Mutations in a nanobody designed against a Lactarius akahatsu DRBM domain-containing protein

The target is a DRBM domain-containing protein from Lactarius akahatsu, or possibly one domain of it: MSCPVDPVRDLNNYLQGHSRGNLTTLLSWETTQQGPPHQVMHYATAKFQGQGIGYGNGLSKGMAKAMATAEALQYLRQMYPN

The starting binder is a 120-residue nanobody: QVQLVESGGGLVQAGGSLRLSCAASGSVDRIVNMGWYRQAPGKQREVVATSFENGSTNYADSVKGRFTISRDNDKNTVDLQMNNLKPEDTADYYCRAMAEDENGVTHGYWGQGTQVTVSS

Predicted structure:
């Protein structure tokens, strides 16, 4: 499986091409972090209508959110294809 | 800290049925959702069905009416009943779960996958 190049851009492209203009307002991200100060790991959940549809983690908040966004996009493409 | 183990894959004739099962074990405090993804050779992984904590379910259009997801919270299992199978359902099927640890942090987990092959 190839790695996503820019999942935030890919999600934005998907949302612009979709005739359901309000999908963007139904998405949210929650982040947390855990671990000792020198080994903090970041965790992100992408939610659609309050339900988790994507998960990511990483050494930065951005990495975690990008990974969660990539999975959420896979979900949206399958569940809301047009 | 959570392990997902799938079972039930195999070879089946078109029109047949299979039942996949996934069991979560380990440091399982609260399972937020469980579901199934699949990946056919040369294709992107796609979601098949999801069972959410609030009891709702969602299905990819390609499997609606043929597949049924069910969840047993007492056993921490999720099953996928697959009926009227078609060759295009051939793929590796992966269990996916999100679970909270005792500190309230949500983690995502994947199973190792189980192969389903549907012959014509």
């Amino acid at each position: 499986m190839s790695c996503p190049v820019d999942p935030v851009r890919d999600l934005n492209n998907y949302l612009q091409g979709h005739s359901r203009g309000n999908l963007t307002t139904l998405l949210s991200w929650e982040t947390t972090q855990q671990g000792p100060p020198h080994q903090v790991m970041h965790y992100a959940t992408a939610k659609f209508q309050g339900q988790g549809i994507g998960y990511g983690n990483g050494l930065s908040k951005g990495m975690a959110k990008a990974m969660a966004t990539a999975e959420a996009l896979q979900y949206l493409r399958q569940m809301y294809p047009n | 800290q959570v392990q997902l183990v799938e079972s039930g894959g195999g070879l089946v004739q078109a029109g047949g049925s299979l039942r996949l099962s996934c069991a979560a074990s380990g440091s399982v405090d609260r399972i937020v959702n469980m579901g199934w993804y699949r990946q056919a050779p040369g294709k992107q992984r796609e979601v098949v069905a999801t069972s959410f904590e609030n009891g709702s379910t969602n299905y990819a259009d390609s499997v609606k009416g043929r597949f049924t997801i069910s969840r047993d919270n007492d056993k921490n299992t999720v099953d996928l009943q697959m009926n009227n199978l078609k060759p295009e359902d051939t793929a590796d099927y992966y269990c996916r779960a999100m679970a909270e640890d005792e500190n309230g942090v949500t983690h995502g987990y994947w199973g190792q996958g189980t192969q389903v092959t549907v012959s014509s």

The site spans the target's strands, including Gln34, Tyr43 and Gln51 through Tyr55, and a helical face bearing Glu71, Tyr75, Gln78 and Met79. Numbering is sequential along each chain, not by an antibody scheme. Mutated residues are always the binder's, and the residues they contact are the target's. All structures and outcomes here are computed predictions, not laboratory measurements.

Round 1 applies Asn33→Pro, Thr50→Ala, Phe52→Ile and Gly108→Ser to the starting design, the current lead. Asn33 in CDR1 hydrogen-bonds to the Gly52 backbone, and Phe52 in CDR2 packs against Gln51, Ile53 and Tyr75. Thr50 (CDR2) grazes Tyr75, and Gly108 (CDR3) grazes Tyr55. So altered, the binder is predicted to bind much less readily. No reliable pose emerges; losing the broad aromatic ring may contribute.

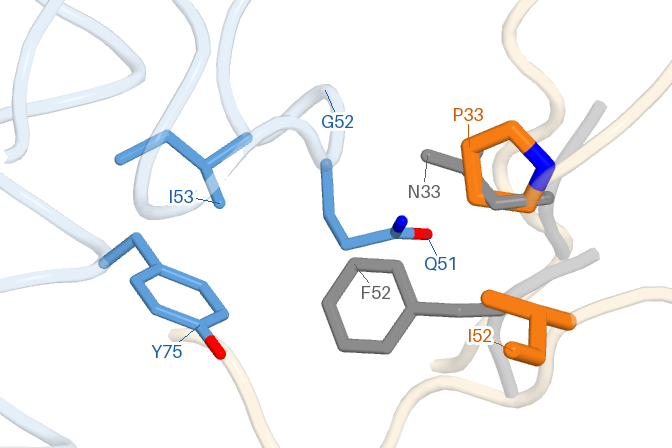
Phe52→Ile and Asn33→Pro on the earlier pose, with old side chains gray, new ones orange, and target Gln51, Gly52, Ile53 and Tyr75 blue. Throughout, dashed lines are the polar contacts of just the one model drawn; a bond that most other predictions lack is treated as absent in the text.

Round 2 combines Asn33→Ser, Asn58→Phe, Asp101→Leu and Gly108→Leu. Asn58 in CDR2 hydrogen-bonds to Tyr75 and rests against Met79, while Asp101 in CDR3 brushes Gln34. Carrying these, the binder is expected to bind far worse than the current lead. Its placement is uncertain, perhaps because leucine needs room that glycine does not.

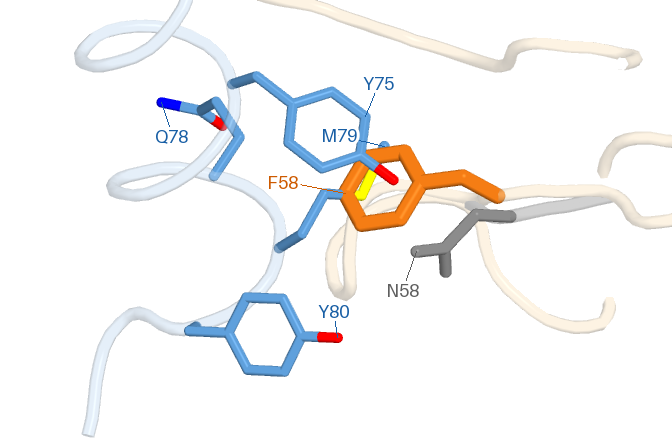
Asn58→Phe on the earlier pose, near target Tyr75, Gln78, Met79 and Tyr80.

Round 3 pairs Asn58→Glu with Arg96→Leu. Arg96 in CDR3 lies against Tyr55 and forms a salt bridge with Glu71. For predicted binding, the pair is strongly detrimental. The model settles on no pose, and leucine's inability to pair with Glu71 is a plausible cause.

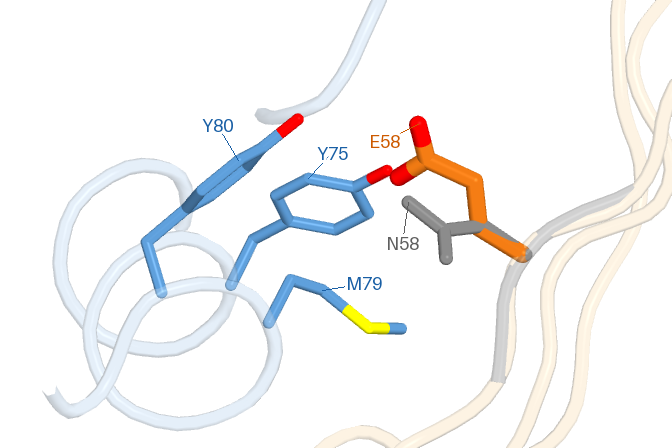
Asn58→Glu on the earlier pose, near target Tyr75, Met79 and Tyr80.

Round 4 makes Arg96→Asp, at the salt bridge, and Thr106→Lys, where CDR3 skims Tyr43, Thr45 and Tyr55. The binder is now predicted to bind less readily. Its pose is unresolved, but aspartate would probably face Glu71 with a repelling charge.

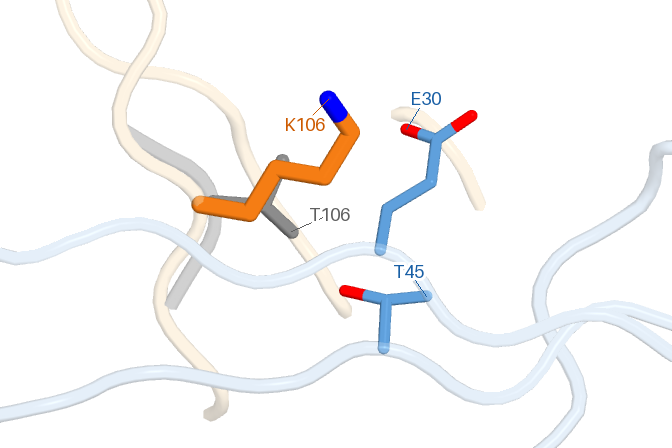
Thr106→Lys on the earlier pose, near target Glu30 and Thr45.

Round 5 introduces Phe52→Thr, Asn58→Met, Asn103→Gln and Thr106→Val. The first two sites both contact Tyr75, and Asn103 in CDR3 lightly touches Gln34. This variant is modelled as binding far worse than the current lead. No dependable pose results; threonine may be too small to cover the surface under Phe52.

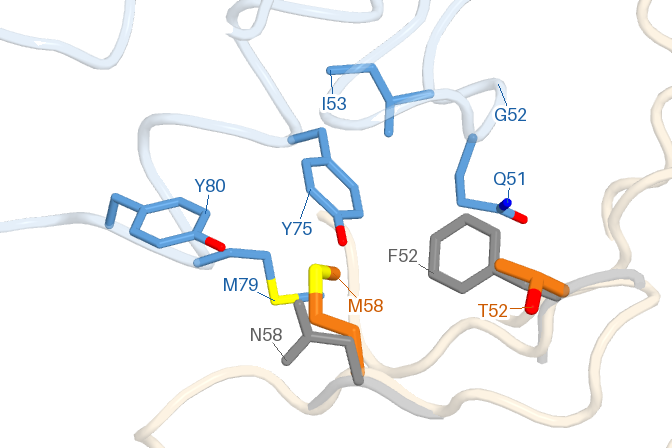
Asn58→Met and Phe52→Thr on the earlier pose, near target Gln51, Ile53, Tyr75 and Met79.

Round 6 tests Asn33→Ser, Glu53→Ser, Arg96→Lys and Asp101→Glu. Glu53 in CDR2 only grazes Gln51, whereas Arg96 pairs with Glu71. As far as computed binding goes, the set is highly detrimental, and it yields no clear pose. Lysine keeps the charge but may not match arginine's reach and forked hydrogen bonding.

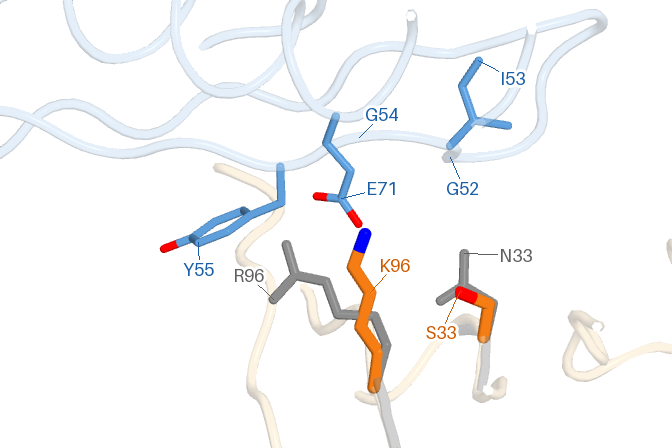
Arg96→Lys and Asn33→Ser on the earlier pose, near target Gly52, Tyr55 and Glu71.

Round 7 brings Phe52→Ile, Asp101→Ser, Val105→Leu and Thr106→Ser. Phe52 covers Ile53 and its neighbors, and Val105 in CDR3 packs against Tyr43. With these in place, the binder is expected to bind less readily. The pose is doubtful, and removal of the ring at position 52 is again a suspect.

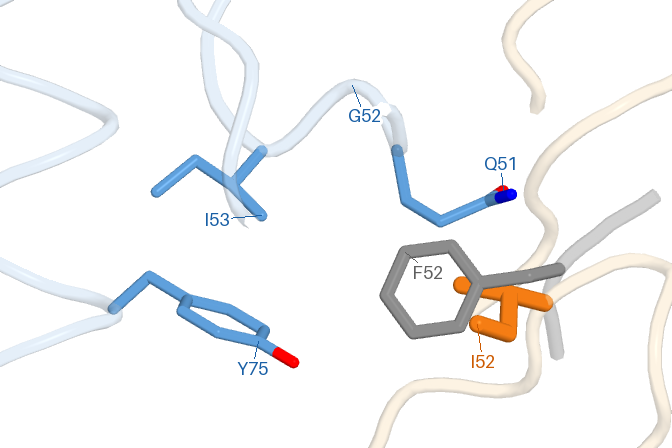
Phe52→Ile beside target Gln51, Gly52, Ile53 and Tyr75.

Round 8 combines Phe52→Leu, Arg96→Lys, Asn103→Gln and Thr106→Asn, altering the contacts with Ile53 and Glu71 and two marginal CDR3 sites. Carrying them, the binder is predicted to bind far worse than the current lead. It has no trustworthy pose, which suggests that even chemically similar replacements may fit poorly at positions 52 or 96.

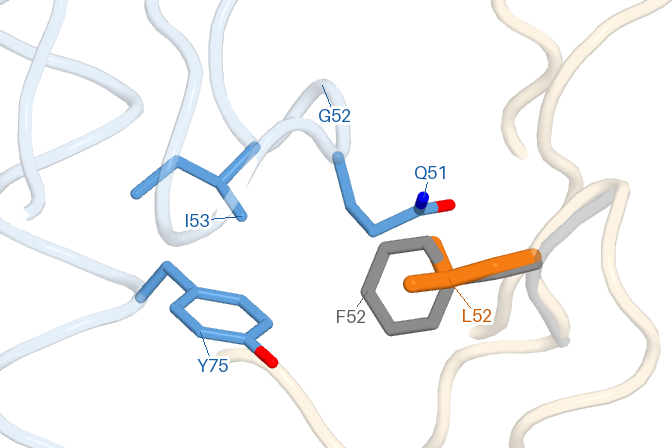
Phe52→Leu on the earlier pose, near target Gln51, Gly52, Ile53 and Tyr75.

Round 9 pairs Met98→Phe with Val105→Ile. Met98 in CDR3 lies along the strand from Gly52 to Tyr55, and Val105 meets Tyr43. For predicted binding, the pair is beneficial, and both mutations enter the current lead. Phe98 covers the same stretch, while Ile105 reaches Gln34 as well as Tyr43. The binder's Arg45 gains a backbone hydrogen bond to target Gln74, and its Arg96 stops packing against Tyr55. A flat ring may suit a strand left open by its glycines, though either mutation could be responsible.

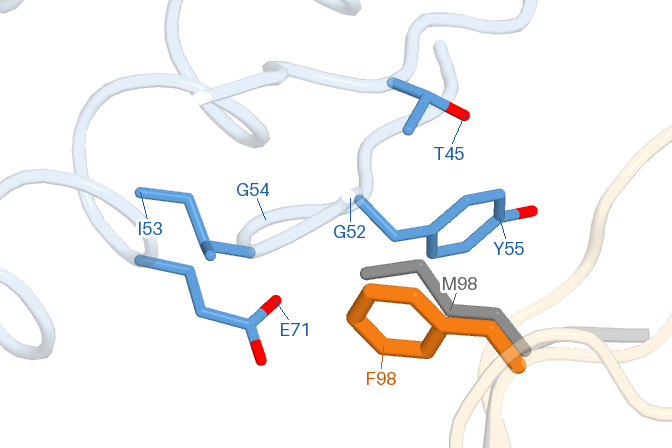
Met98→Phe beside target Gly52, Ile53, Gly54 and Tyr55.

Round 10 makes Asn54→Arg and Gly108→Ile. Asn54 in CDR2 brushes Gln51, and Gly108 brushes Tyr55. The binder is now predicted to bind much less readily. No pose is assured; a branched side chain at position 108 could crowd the interface or distort CDR3.

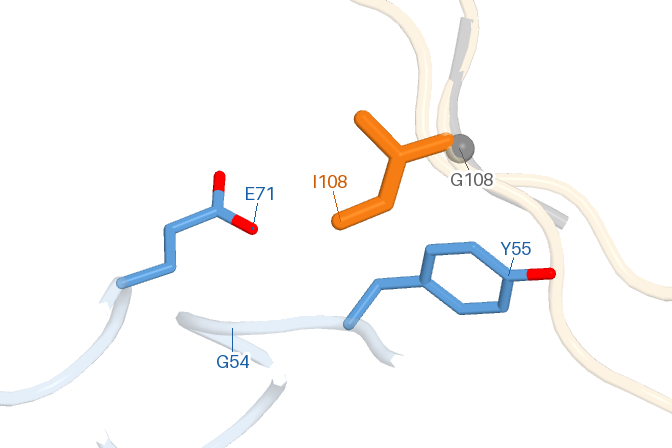
Gly108→Ile on the earlier pose, near target Gly54, Tyr55 and Glu71.

Round 11 applies Thr50→Ile, Asn58→Thr, His107→Tyr and Gly108→Leu. Thr50 and Asn58 meet Tyr75 and Met79, the former only faintly, and His107 in CDR3 packs against Tyr43. This variant is expected to bind far worse than the current lead. Its position is undetermined, and added bulk at 108 is once more a possible cause.

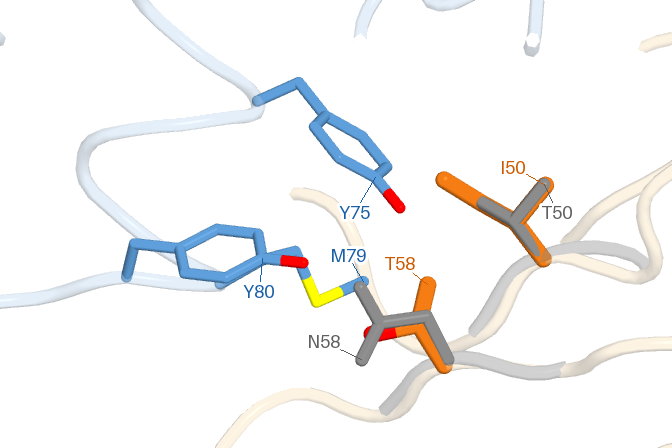
Asn58→Thr and Thr50→Ile on the earlier pose, near target Tyr75, Met79 and Tyr80.

Round 12 introduces Asn33→Met, Asn54→Asp, Asn103→Ser and Thr106→Ile. Asn33 bonds to the Gly52 backbone, Asn54 grazes Gln51, Asn103 now packs against Gln34, and Thr106 skims Thr45 and Tyr55. In terms of computed binding, the set is highly beneficial and is carried forward. Asp54 hydrogen-bonds to Gln51, plausibly because a carboxylate is a good acceptor for an amide. Met33, Ser103 and Ile106 touch the target only lightly, so the Asn33 bond appears dispensable. The binder's Thr50 settles against Tyr75, and its Arg45 loses the bond to Gln74. These modest changes do not explain so large a gain.

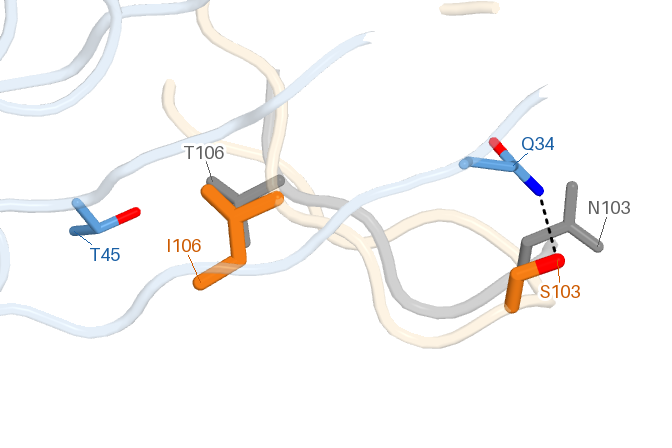
Thr106→Ile and Asn103→Ser beside target Gln34 and Thr45.

Round 13 tests Thr50→Leu, Phe98→Tyr, Ile106→Leu and His107→Trp. Thr50 now hydrogen-bonds to Tyr75, Phe98 covers Gly52 through Tyr55, and Ile106 and His107 lie by Tyr43. So changed, the binder is predicted to bind much less readily. No convincing pose appears. Leucine cannot supply the Thr50 hydroxyl, and the larger rings may not fit.

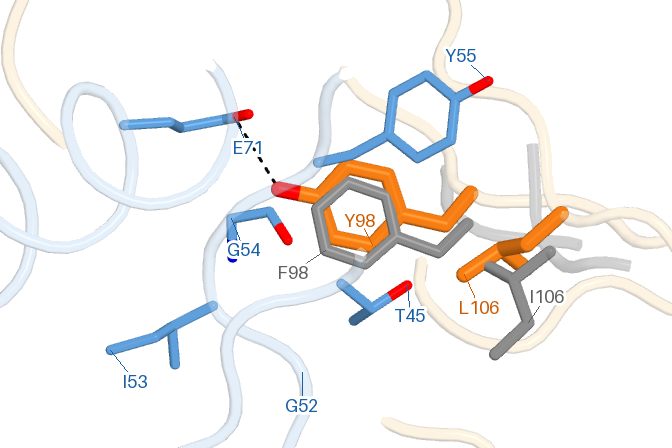
Phe98→Tyr and Ile106→Leu beside target Thr45, Gly52 through Tyr55, and Glu71.

Round 14 combines Asn58→Phe, Phe98→Tyr, Ile105→Asn and Gly108→Tyr. Asn58 now bonds to Tyr75 and Tyr80, Ile105 packs against Gln34 and Tyr43, and the other two sites adjoin Tyr55. Carrying these, the binder is modelled as binding far worse than the current lead. The pose is unreliable; lost nonpolar packing at 105 or crowding near Tyr55 could be responsible.

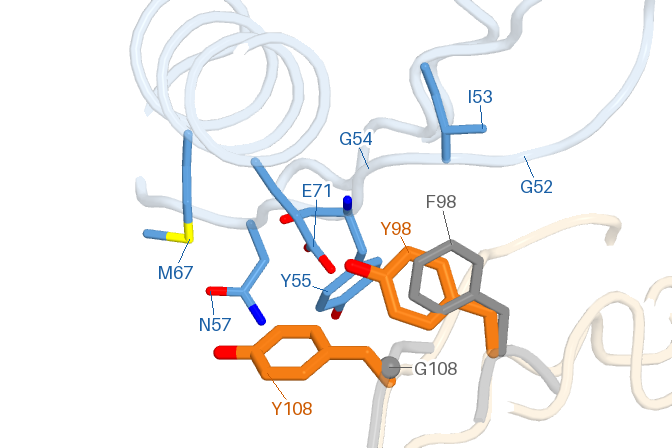
Phe98→Tyr and Gly108→Tyr on the earlier pose, near target Gly54, Tyr55, Met67 and Glu71.

Round 15 brings Ser56→Thr, Asn58→Leu, Ala99→Ile and His107→Arg. Ser56 in CDR2 grazes Gln51, Asn58 contacts Tyr75, Met79 and Tyr80, Ala99 in CDR3 makes no lasting contact, and His107 rests against Tyr43. For predicted binding, the set is beneficial, and all four join the current lead. Thr56 packs against Gln51, Leu58 trades hydrogen bonds for packing against Tyr75, and Ile99 still has no steady partner. Arg107 hydrogen-bonds to Gln34 and lies against Tyr43 and Tyr55.

Elsewhere, the binder's Val47 gains a backbone hydrogen bond to Gln78, and its Arg30 approaches the like-charged target Lys47. Its Tyr37, Glu46 and Asp61 lose their interactions with target Glu71, Gln78 and Pro81, respectively. Arginine's reach and affinity for aromatic rings may outweigh these losses in the model, but no single mutation can be credited.

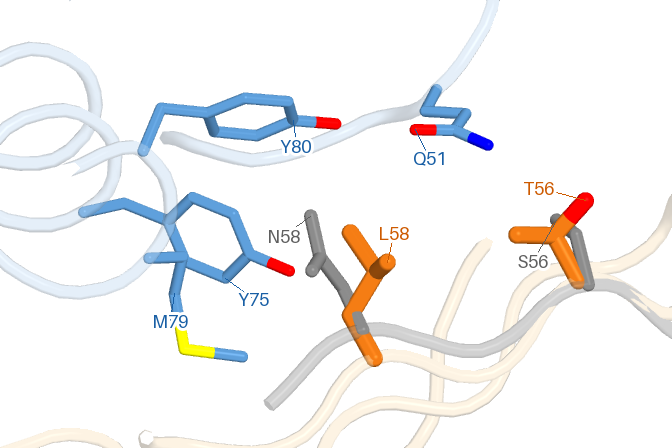
Asn58→Leu and Ser56→Thr beside target Gln51, Tyr75, Met79 and Tyr80.

Round 16 makes Thr50→Ser, Leu58→Val, Tyr59→Trp and Phe98→Asp. Thr50 and Leu58 pack against Tyr75, Tyr59 in CDR2 brushes Met79, and Phe98 covers the strand. The binder is now expected to bind much less readily. No firm pose is found; aspartate probably cannot replace the ring's nonpolar surface.

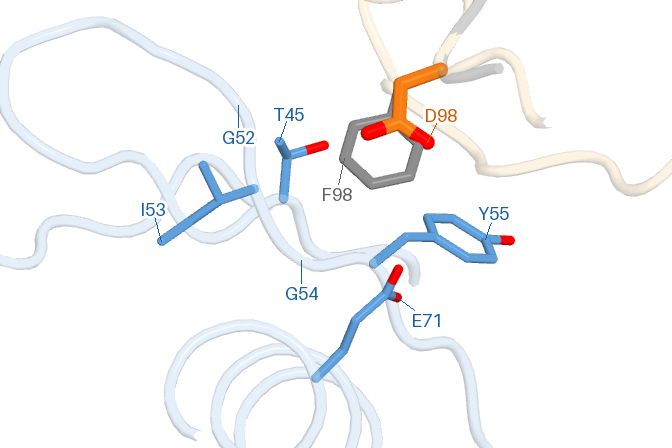
Phe98→Asp on the earlier pose, near target Gly52 through Tyr55 and Glu71.

Round 17 pairs Leu58→Met, at the Tyr75 contact, with Gly108→Val, beside Tyr55. With both, the binder is predicted to bind far worse than the current lead. Its pose is uncertain. Every variant lacking Gly108 has fared poorly, hinting at a need for space or backbone flexibility there.

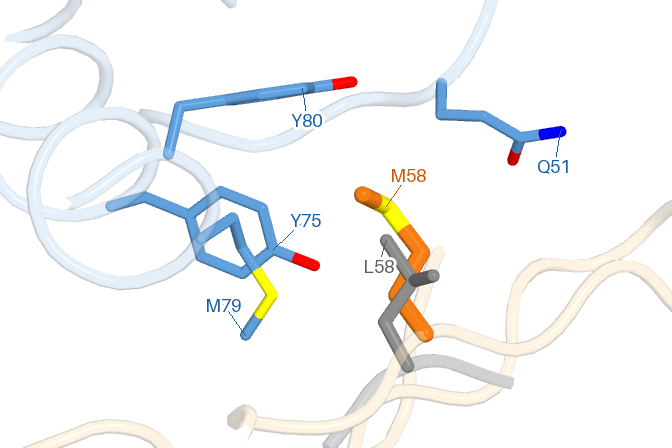
Leu58→Met beside target Gln51, Tyr75, Met79 and Tyr80.

Round 18 applies Phe52→Tyr, Asp54→Glu, Leu58→Ile and Phe98→Pro. Phe52 packs against Gln51 and Ile53, Asp54 now only grazes Gln51, Leu58 meets Tyr75, and Phe98 spans Gly52 through Tyr55. As far as computed binding goes, the set is strongly detrimental. The pose shifts: Tyr52 bonds to the Ile53 backbone, Ile58 meets Gln74, Tyr75 and Gln78, and Glu54 has no steady contact. Pro98 touches only Tyr55, and the binder's Val47 loses its Tyr75 packing and Gln78 bond. The new contacts apparently fail to offset these losses.

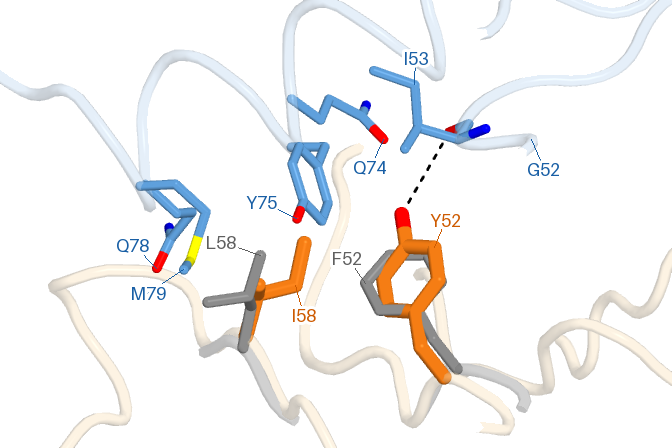
Phe52→Tyr and Leu58→Ile, with the old binder laid onto the new pose, near target Ile53, Gln74, Tyr75 and Gln78.

The best design overall accumulates the mutations of rounds 9, 12 and 15, has a confidently modelled interface, and is predicted to bind far better than the start: QVQLVESGGGLVQAGGSLRLSCAASGSVDRIVMMGWYRQAPGKQREVVATSFEDGTTLYADSVKGRFTISRDNDKNTVDLQMNNLKPEDTADYYCRAFIEDESGIIRGYWGQGTQVTVSS

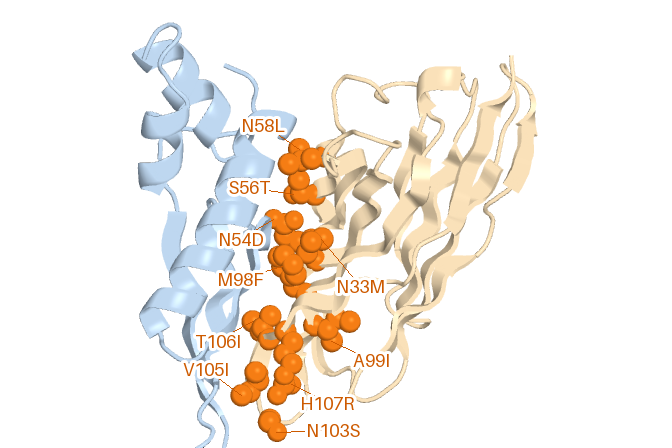
The final complex, with the target pale blue, the binder pale orange, and side chains that differ from the start as orange spheres.

Against this target, the predictions favor phenylalanines at binder positions 52 and 98 to cover the strand from Gln51 to Tyr55, with Thr56 also against Gln51, and arginine at 96 to pair with Glu71. On the helix, they favor compact packing around Tyr75 from Val47, Leu58 and Thr50, whose hydroxyl adds a hydrogen bond. Near the target's Gln34 and Tyr43, they favor nonpolar Ile105 and long, hydrogen-bonding Arg107. They disfavor replacing Arg96, even with lysine, exchanging either phenylalanine, even for tyrosine, and adding any of the tested side chains at Gly108. Since mutations always come in groups, each of these preferences remains an inference.